User: Here are the sequences of a target and a 93-residue minibinder.

Target, a helix-turn-helix domain-containing protein: MTTTVIERKWHTTAEVAEMLGFGLSKTKMLVLTGEIRSVKIGRNRRILPAWVDEYVNRCATAAEEWSA

Starting binder: PNHRMDFDELVDIFERLFDLIDESDVMSSIEKEELKNQAKFILRLVLREEDPGYLSRETKEAIMRLFRRVYYYLHNDPSFRRLLRRIERLLNQ

A model of the two together, with the target as the first chain:
């Protein structure tokens, strides 16, 4: 029998902080400002994996521009 | 020696502020959006600080202007009054 890995469709802010290697409060701030896109469902805030990737890509692009 | 501002408390205060604005029955959608945009602008100033534990006087003044504007709408809300006391304590160290 093959074990199916259930891929999460949403991340919490705490999970995103772990993924990025940031503190929770910095990550909350990035989410509140919209630097990391999110949605509120009730009092719970959720982030799609793709939205984390978009933030990382913007940061990488900005760093390359400063190096030029 | 300078005392480091509690950055975690600042972020928690703003997180709660956004919730109070969103939950308000006394603000129009436009008023909510304007206040939230002002709050986001201030948080972006904090993000640009080299050390978010040490806010400039300008940034502290901007925070208090925001809270005075929210006070116009939420002065009768006990949750907001408690939040106002929290930010006043945080910034008056």
């Amino acid at each position: 029998m093959t074990t199916t890995v259930i891929e999460r469709k949403w991340h919490t802010t705490a999970e995103v902080a772990e993924m990025l290697g940031f503190g929770l409060s910095k990550t909350k701030m990035l989410v509140l400002t919209g630097e990391i896109r999110s949605v509120k469902i009730g009092r719970n805030r959720r982030i799609l994996p793709a939205w984390v990737d978009e933030y990382v890509n913007r940061c990488a692009t900005a760093a390359e521009e400063w190096s030029a | 020696p300078n005392h480091r501002m509690d950055f975690d408390e600042l972020v928690d205060i703003f997180e709660r502020l956004f919730d109070l604005i969103d939950e308000s029955d006394v603000m129009s959608s436009i008023e909510k959006e304007e206040l939230k945009n002002q709050a986001k602008f201030i948080l972006r100033l904090v993000l640009r600080e080299e050390d978010p534990g040490y806010l400039s006087r300008e940034t502290k003044e901007a925070i208090m202007r925001l809270f005075r504007r929210v006070y116009y709408y939420l002065h009768n809300d006990p949750s907001f009054r408690r939040l106002l006391r929290r930010i006043e304590r945080l910034l008056n160290q």

Where do they meet?

Advisor: The site centers on the target's helical residues S25, K28, M29, L30, L32 and T33, with its strand residue K40 alongside. The binder covers them with helices 1 and 2. All structures and outcomes here are computed, with no experimental confirmation.

User: Each variant is made from the best design so far. Is the F14→Q, R44→P variant a poorer binder than the starting design?

Advisor: Yes, it is predicted to be far poorer, with no reliable placement on the target. Binder R44 in helix 2 originally rests against target T33 and hydrogen-bonds to its backbone, while F14 in helix 1 grazes target L32. Proline cannot donate that bond and may distort the helix, though losing the aromatic ring could also matter.

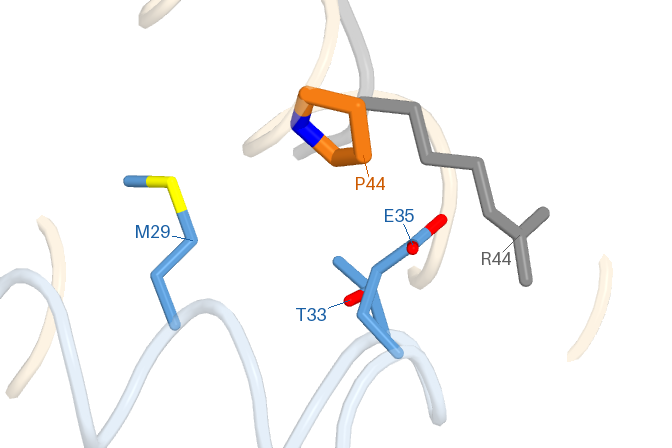
R44→P, laid onto the earlier design's pose near target M29, T33 and E35, with the old side chain gray, the new one orange and target residues blue. These views use one predicted model apiece and draw its polar contacts as dashes; the discussion ignores those that don't recur across predictions.

User: Is the version with F7→G, D8→E, K40→E and L43→S a better binder?

Advisor: No, it is predicted to be much poorer, and its position is uncertain. In the starting design, binder F7 and D8 meet target S25, binder K40 lies against T33, and binder L43 covers M29, L32 and T33. Glycine and serine remove much hydrophobic surface, a plausible cause among four simultaneous changes.

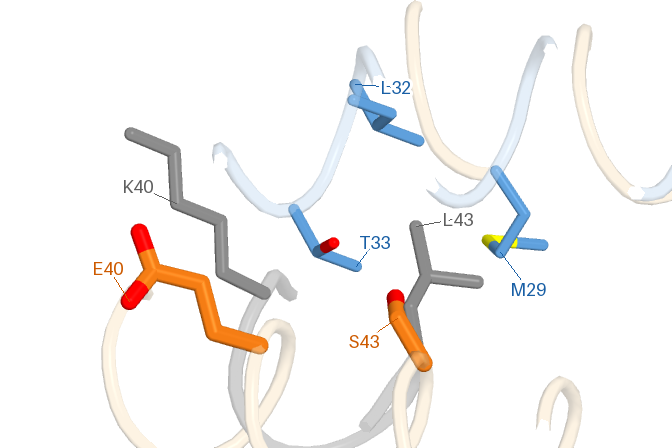
L43→S and K40→E beside target M29, L32 and T33.

User: Do E23→D and L83→A leave binding unchanged?

Advisor: Yes, predicted binding is essentially unchanged. Binder E23 in helix 1 only brushes target R43, and the shorter aspartate makes no lasting contact. Position 83, in helix 4, is off the interface either way.

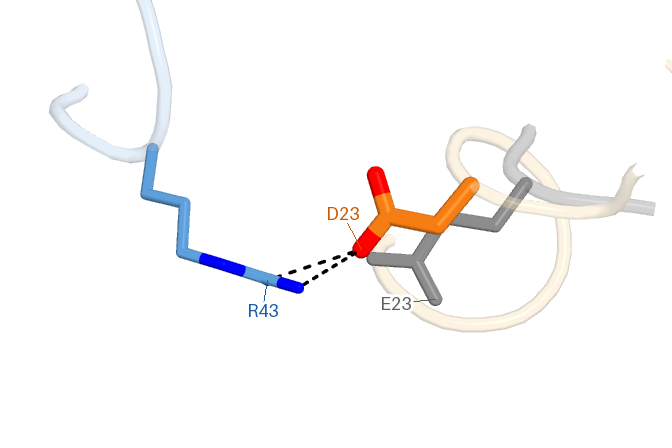
E23→D near target R43.

User: What happens to binding with F18→R, D19→L and K40→A?

Advisor: It likely falls sharply. Binder F18 gives up its contact with target L32, and the arginine sits near the like-charged target R45. Leucine at 19 cannot keep the salt bridge to target K40, and the bridge from binder D12 to target K28 also goes. Binder A40 still touches T33, so the worsened charge matching in helix 1 seems the likelier cause.

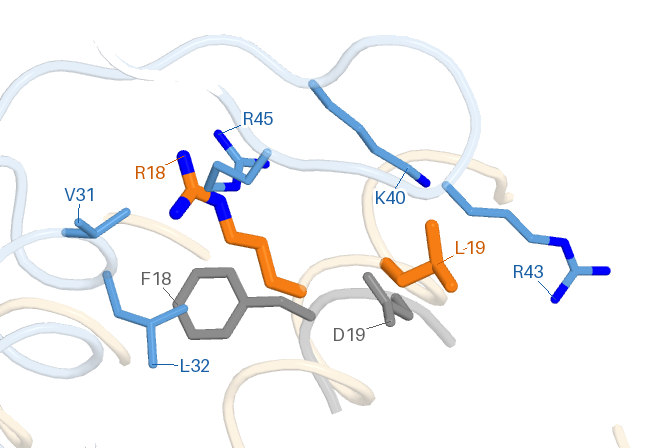
F18→R and D19→L beside target V31, L32, K40, R43 and R45.

User: Evaluate R16→D with L43→F against the best design so far.

Advisor: It probably underperforms. Binder position 16 has no regular contact before or after, and F43 touches the same target M29, L32 and T33 as leucine. The contacts leave the drop unexplained, although a rigid ring may fit that patch less well.

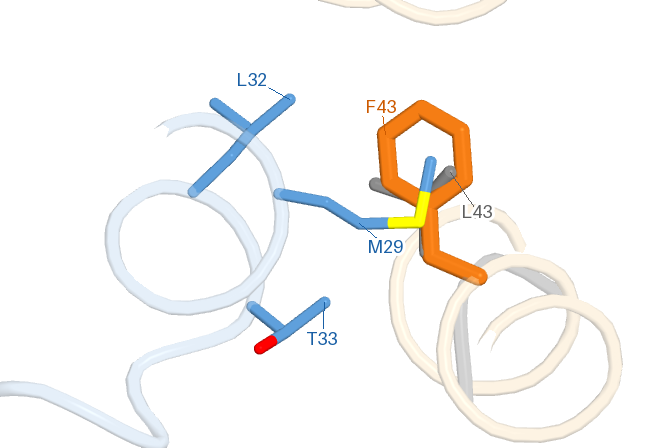
L43→F against target M29, L32 and T33.

User: Is P1→S with L47→M harmful or helpful?

Advisor: Helpful, according to the prediction, and this becomes the best design so far. Binder L47 in helix 2 touches target M29 and L30, whereas methionine keeps only M29. Position 1, in a loop, is off the interface. No new contact accounts for the gain, and neither mutation can be credited alone.

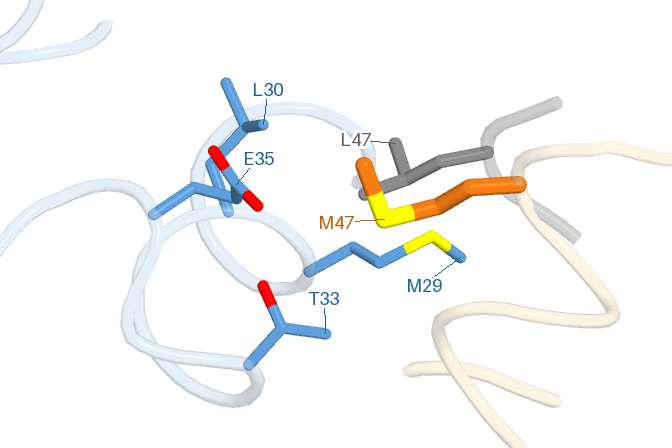
L47→M near target M29, L30, T33 and E35.

User: Is the F7→W, M47→L, R89→K variant a poorer binder than that one?

Advisor: Yes, far poorer in the prediction. Binder W7 adds target K26 to the S25 and M29 contacts of phenylalanine, L47 regains target L30, and position 89 in helix 4 stays uninvolved. The bridge from binder D12 to target K28 disappears. The bulky tryptophan may disturb how helix 1 sits, despite touching more of the target.

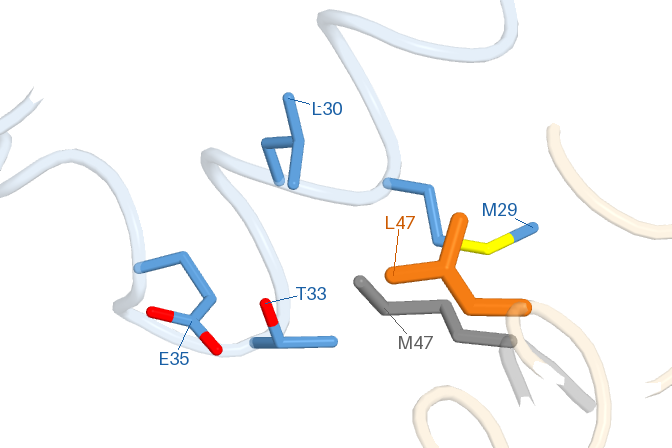
M47→L near target M29, L30, T33 and E35.

User: Is the D8→N, M47→F version a better binder?

Advisor: No, it is predicted to be poorer. Binder N8 keeps the hydrogen bond to target S25 but drops a negative charge near a lysine-bearing helix. Binder F47 extends from target M29 to K26 and L30. Either the lost charge or the larger ring could be responsible; the contacts alone show no loss.

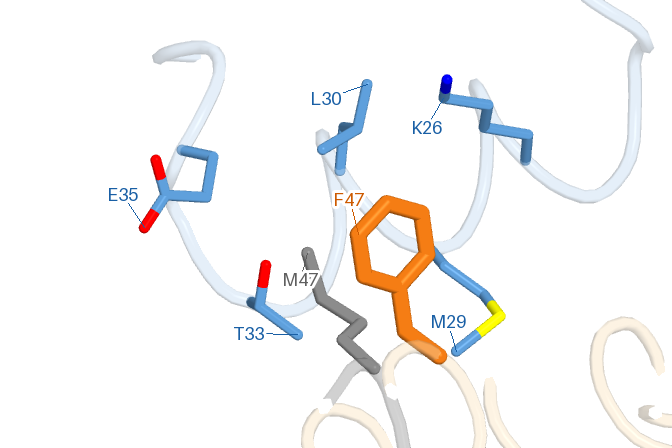
M47→F near target K26, M29, L30, T33 and E35.

User: Do F14→N and E23→R leave binding unchanged?

Advisor: No, predicted binding drops steeply. Binder N14 grazes target L32 just as phenylalanine does, R23 loses the faint contact with target R43, and the bridge from binder D12 to target K28 is lost. F14 may support the binder's own fold, which would fit the poor glutamine variant too. A positive charge near target R43 may also hurt.

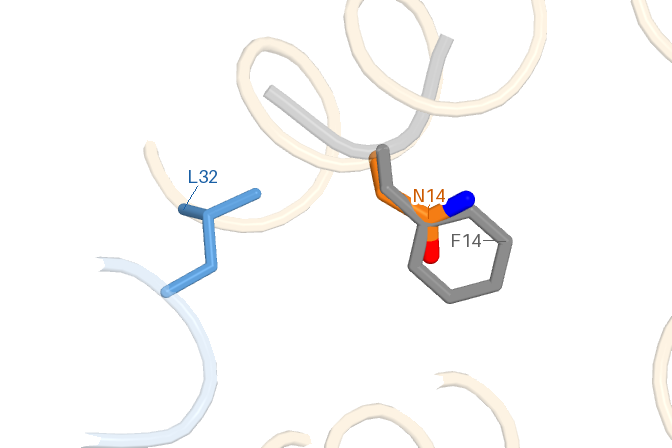
F14→N beside target L32.

User: What happens to binding with M47→L, E50→Y and R89→I?

Advisor: It likely goes up, making this the best design so far. Binder E50 in helix 2 has no stable contact, but tyrosine lies against target K26 and M29, where a ring suits the long aliphatic side chains. L47 regains target L30, and I89 stays off the interface.

Binder E15 also gains target L32, while F7 loosens from S25 and M29 and D12 loses its bridge to K28, so that bridge appears dispensable. Tyrosine is a plausible source of the gain, though it is not tested alone.

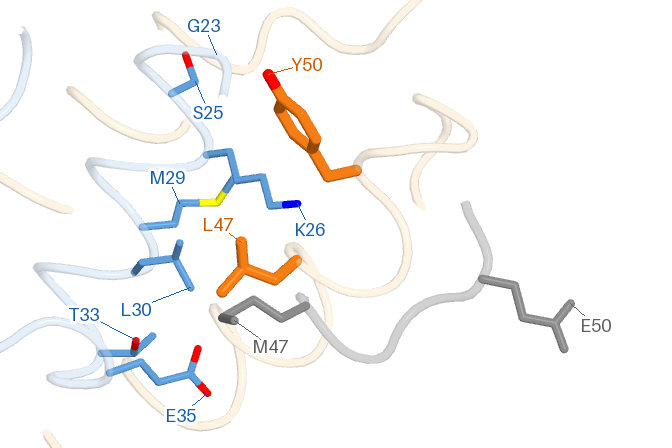
M47→L and E50→Y near target G23, S25, K26, M29, L30, T33 and E35.

User: Evaluate F41→A with D51→E.

Advisor: It probably matches the best design so far. Both binder positions are in helix 2, but neither engages the target with its old or new side chain.

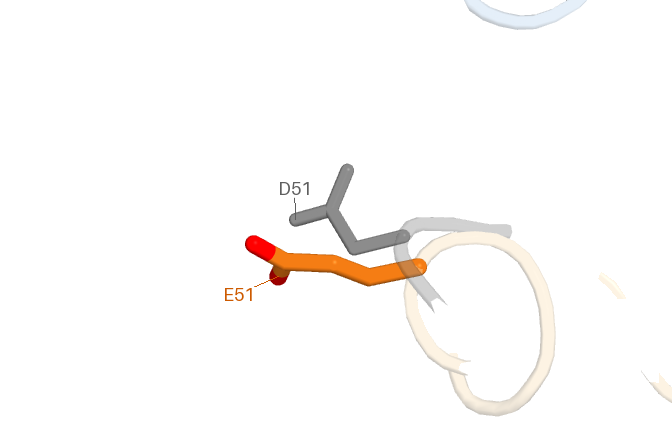
D51→E, with no target residue close enough to draw.

User: Are F7→L, V11→L, K40→Y and Y50→Q together harmful or helpful?

Advisor: Very harmful, apparently, as the prediction yields no dependable pose. Beforehand, binder V11 nestles against target S25, K28 and M29, and Y50 covers K26 and M29. Binder K40 meets T33, and F7 only skims S25 and M29. Leucine may crowd the valine's space and glutamine removes the ring, but the effects cannot be separated.

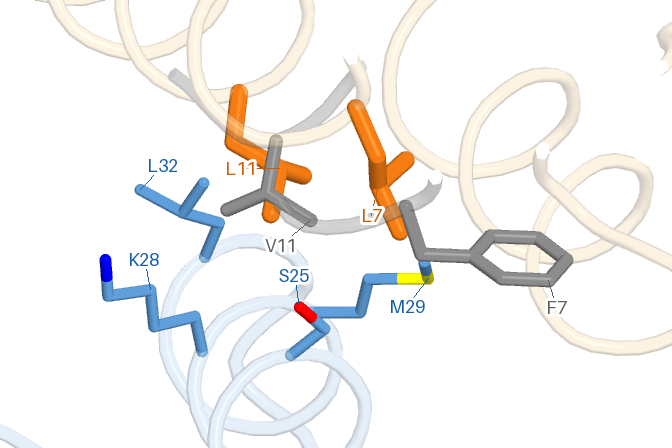
V11→L and F7→L beside target S25, K28, M29 and L32.

User: Is the D8→P, E23→D, P52→S, R82→D variant a poorer binder?

Advisor: No, it is predicted to be better and becomes the best design so far. Binder P8 gives up the hydrogen bonds of aspartate to target S25, keeping only a light touch. Binder D23 forms a salt bridge with target R43, where glutamate has no persistent contact in the preceding design. Positions 52 and 82 remain off the interface.

The bridge may help, but E23→D makes no such bridge in the earlier variant with L83→A, so any benefit seems to depend on the rest of the design.

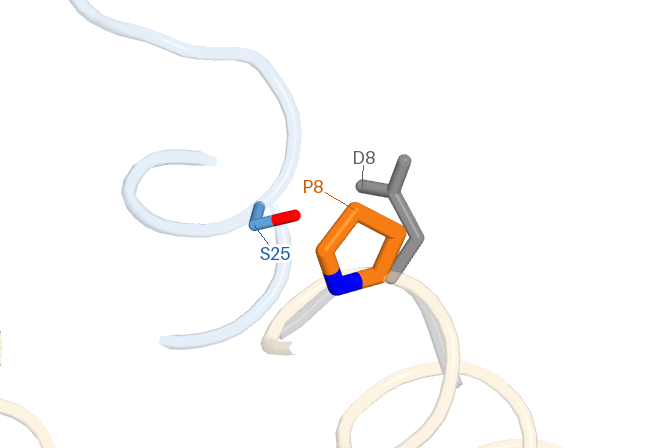
D8→P beside target S25.

User: Is the version with D19→Q, D23→E, K40→F and R44→T a better binder?

Advisor: No, it is predicted to be far poorer and cannot be placed with confidence. The mutations affect the bridges from binder D19 and D23 to target K40 and R43, and the contacts of binder K40 and R44 with target T33. Glutamine lacks the charge for a bridge, and threonine probably lacks arginine's reach to the T33 backbone. Any of the four could contribute.

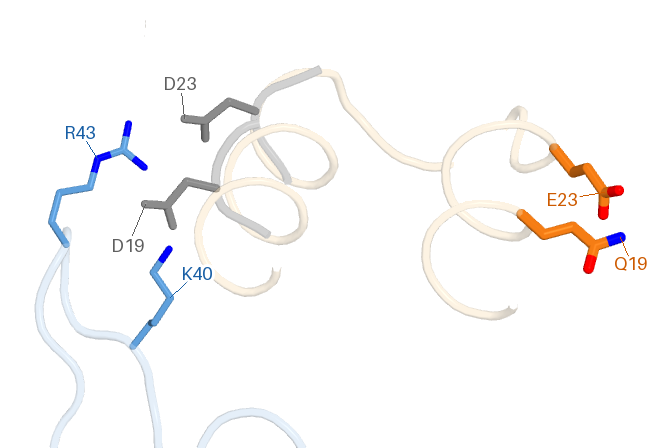
D19→Q and D23→E, laid onto the earlier design's pose near target K40 and R43.

User: Do L45→M and N76→G leave binding unchanged?

Advisor: Yes, the predicted binding is about the same. Binder position 45 in helix 2 and position 76 in a loop have no sustained target contact before or after.

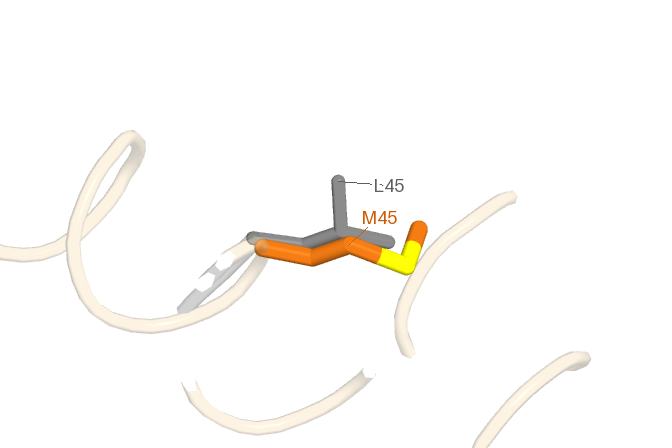
L45→M, with no target residue within drawing range.

User: What happens to binding with D12→S and L83→A?

Advisor: It likely stays put. Binder D12 no longer bridges to target K28 in the best design so far, so serine has no contact to lose. Position 83 again stays clear of the target.

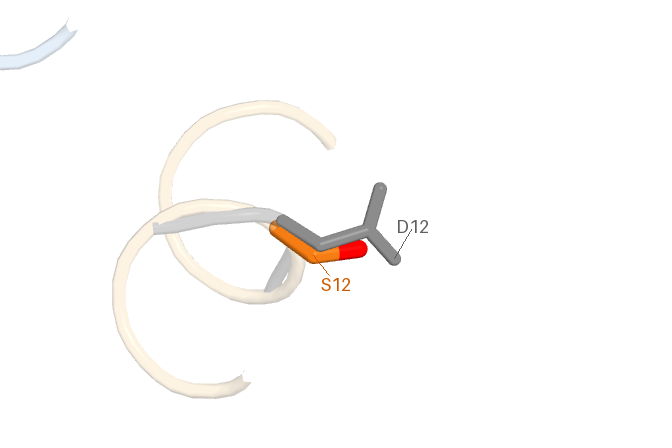
D12→S, with no target residue near enough to show.

User: Evaluate R48→A with S79→D.

Advisor: It probably performs on par with the best design so far. Binder positions 48 in helix 2 and 79 in helix 4 hold no target contact in either form, which may be why the charge changes matter little.

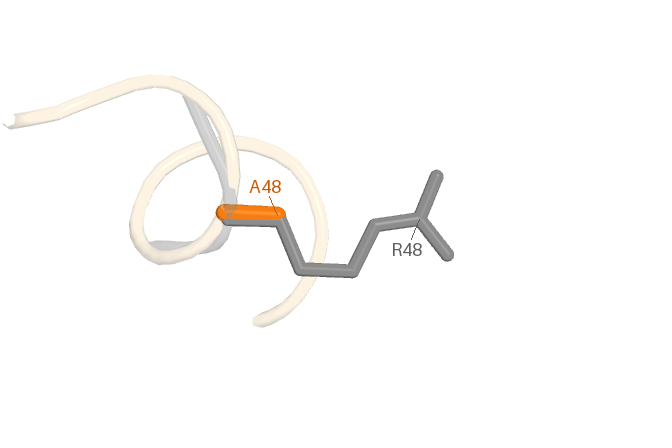
R48→A, with no target residue close enough to appear.

User: Which design is best overall?

Advisor: The one carrying P1→S, D8→P, E23→D, E50→Y, P52→S, R82→D and R89→I, with leucine restored at 47. It is predicted to bind far better than the start, with a confidently modelled interface.

Final binder: SNHRMDFPELVDIFERLFDLIDDSDVMSSIEKEELKNQAKFILRLVLREYDSGYLSRETKEAIMRLFRRVYYYLHNDPSFRDLLRRIEILLNQ

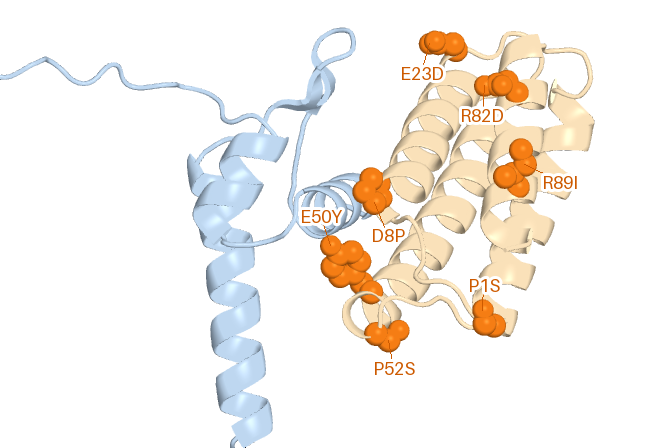
The final complex, with the target pale blue, the binder pale orange and side chains that differ from the start as orange spheres.

User: What does this target want from a binder?

Advisor: The predictions favor hydrophobic cover around target M29 and L32, supplied by binder V11, F18, L43, V46 and L47, with Y50 extending it over target K26. Methionine also serves at 47. At target T33, they favor keeping binder K40 alongside and R44 bonded to the backbone. Around this patch, acidic binder E15, D19 and D23 pair with target K28, K40 and R43, while the original polar contacts of binder D8 and D12 appear optional.

The predictions disfavor variants with bulkier side chains at binder 7, 11, 43 or 47, polar replacements for F14 or L43, proline at 44, loss of the acid at 19, or arginine at 18 or 23 near the target's own arginines. Each of these comes with other mutations, so its individual cost remains an inference.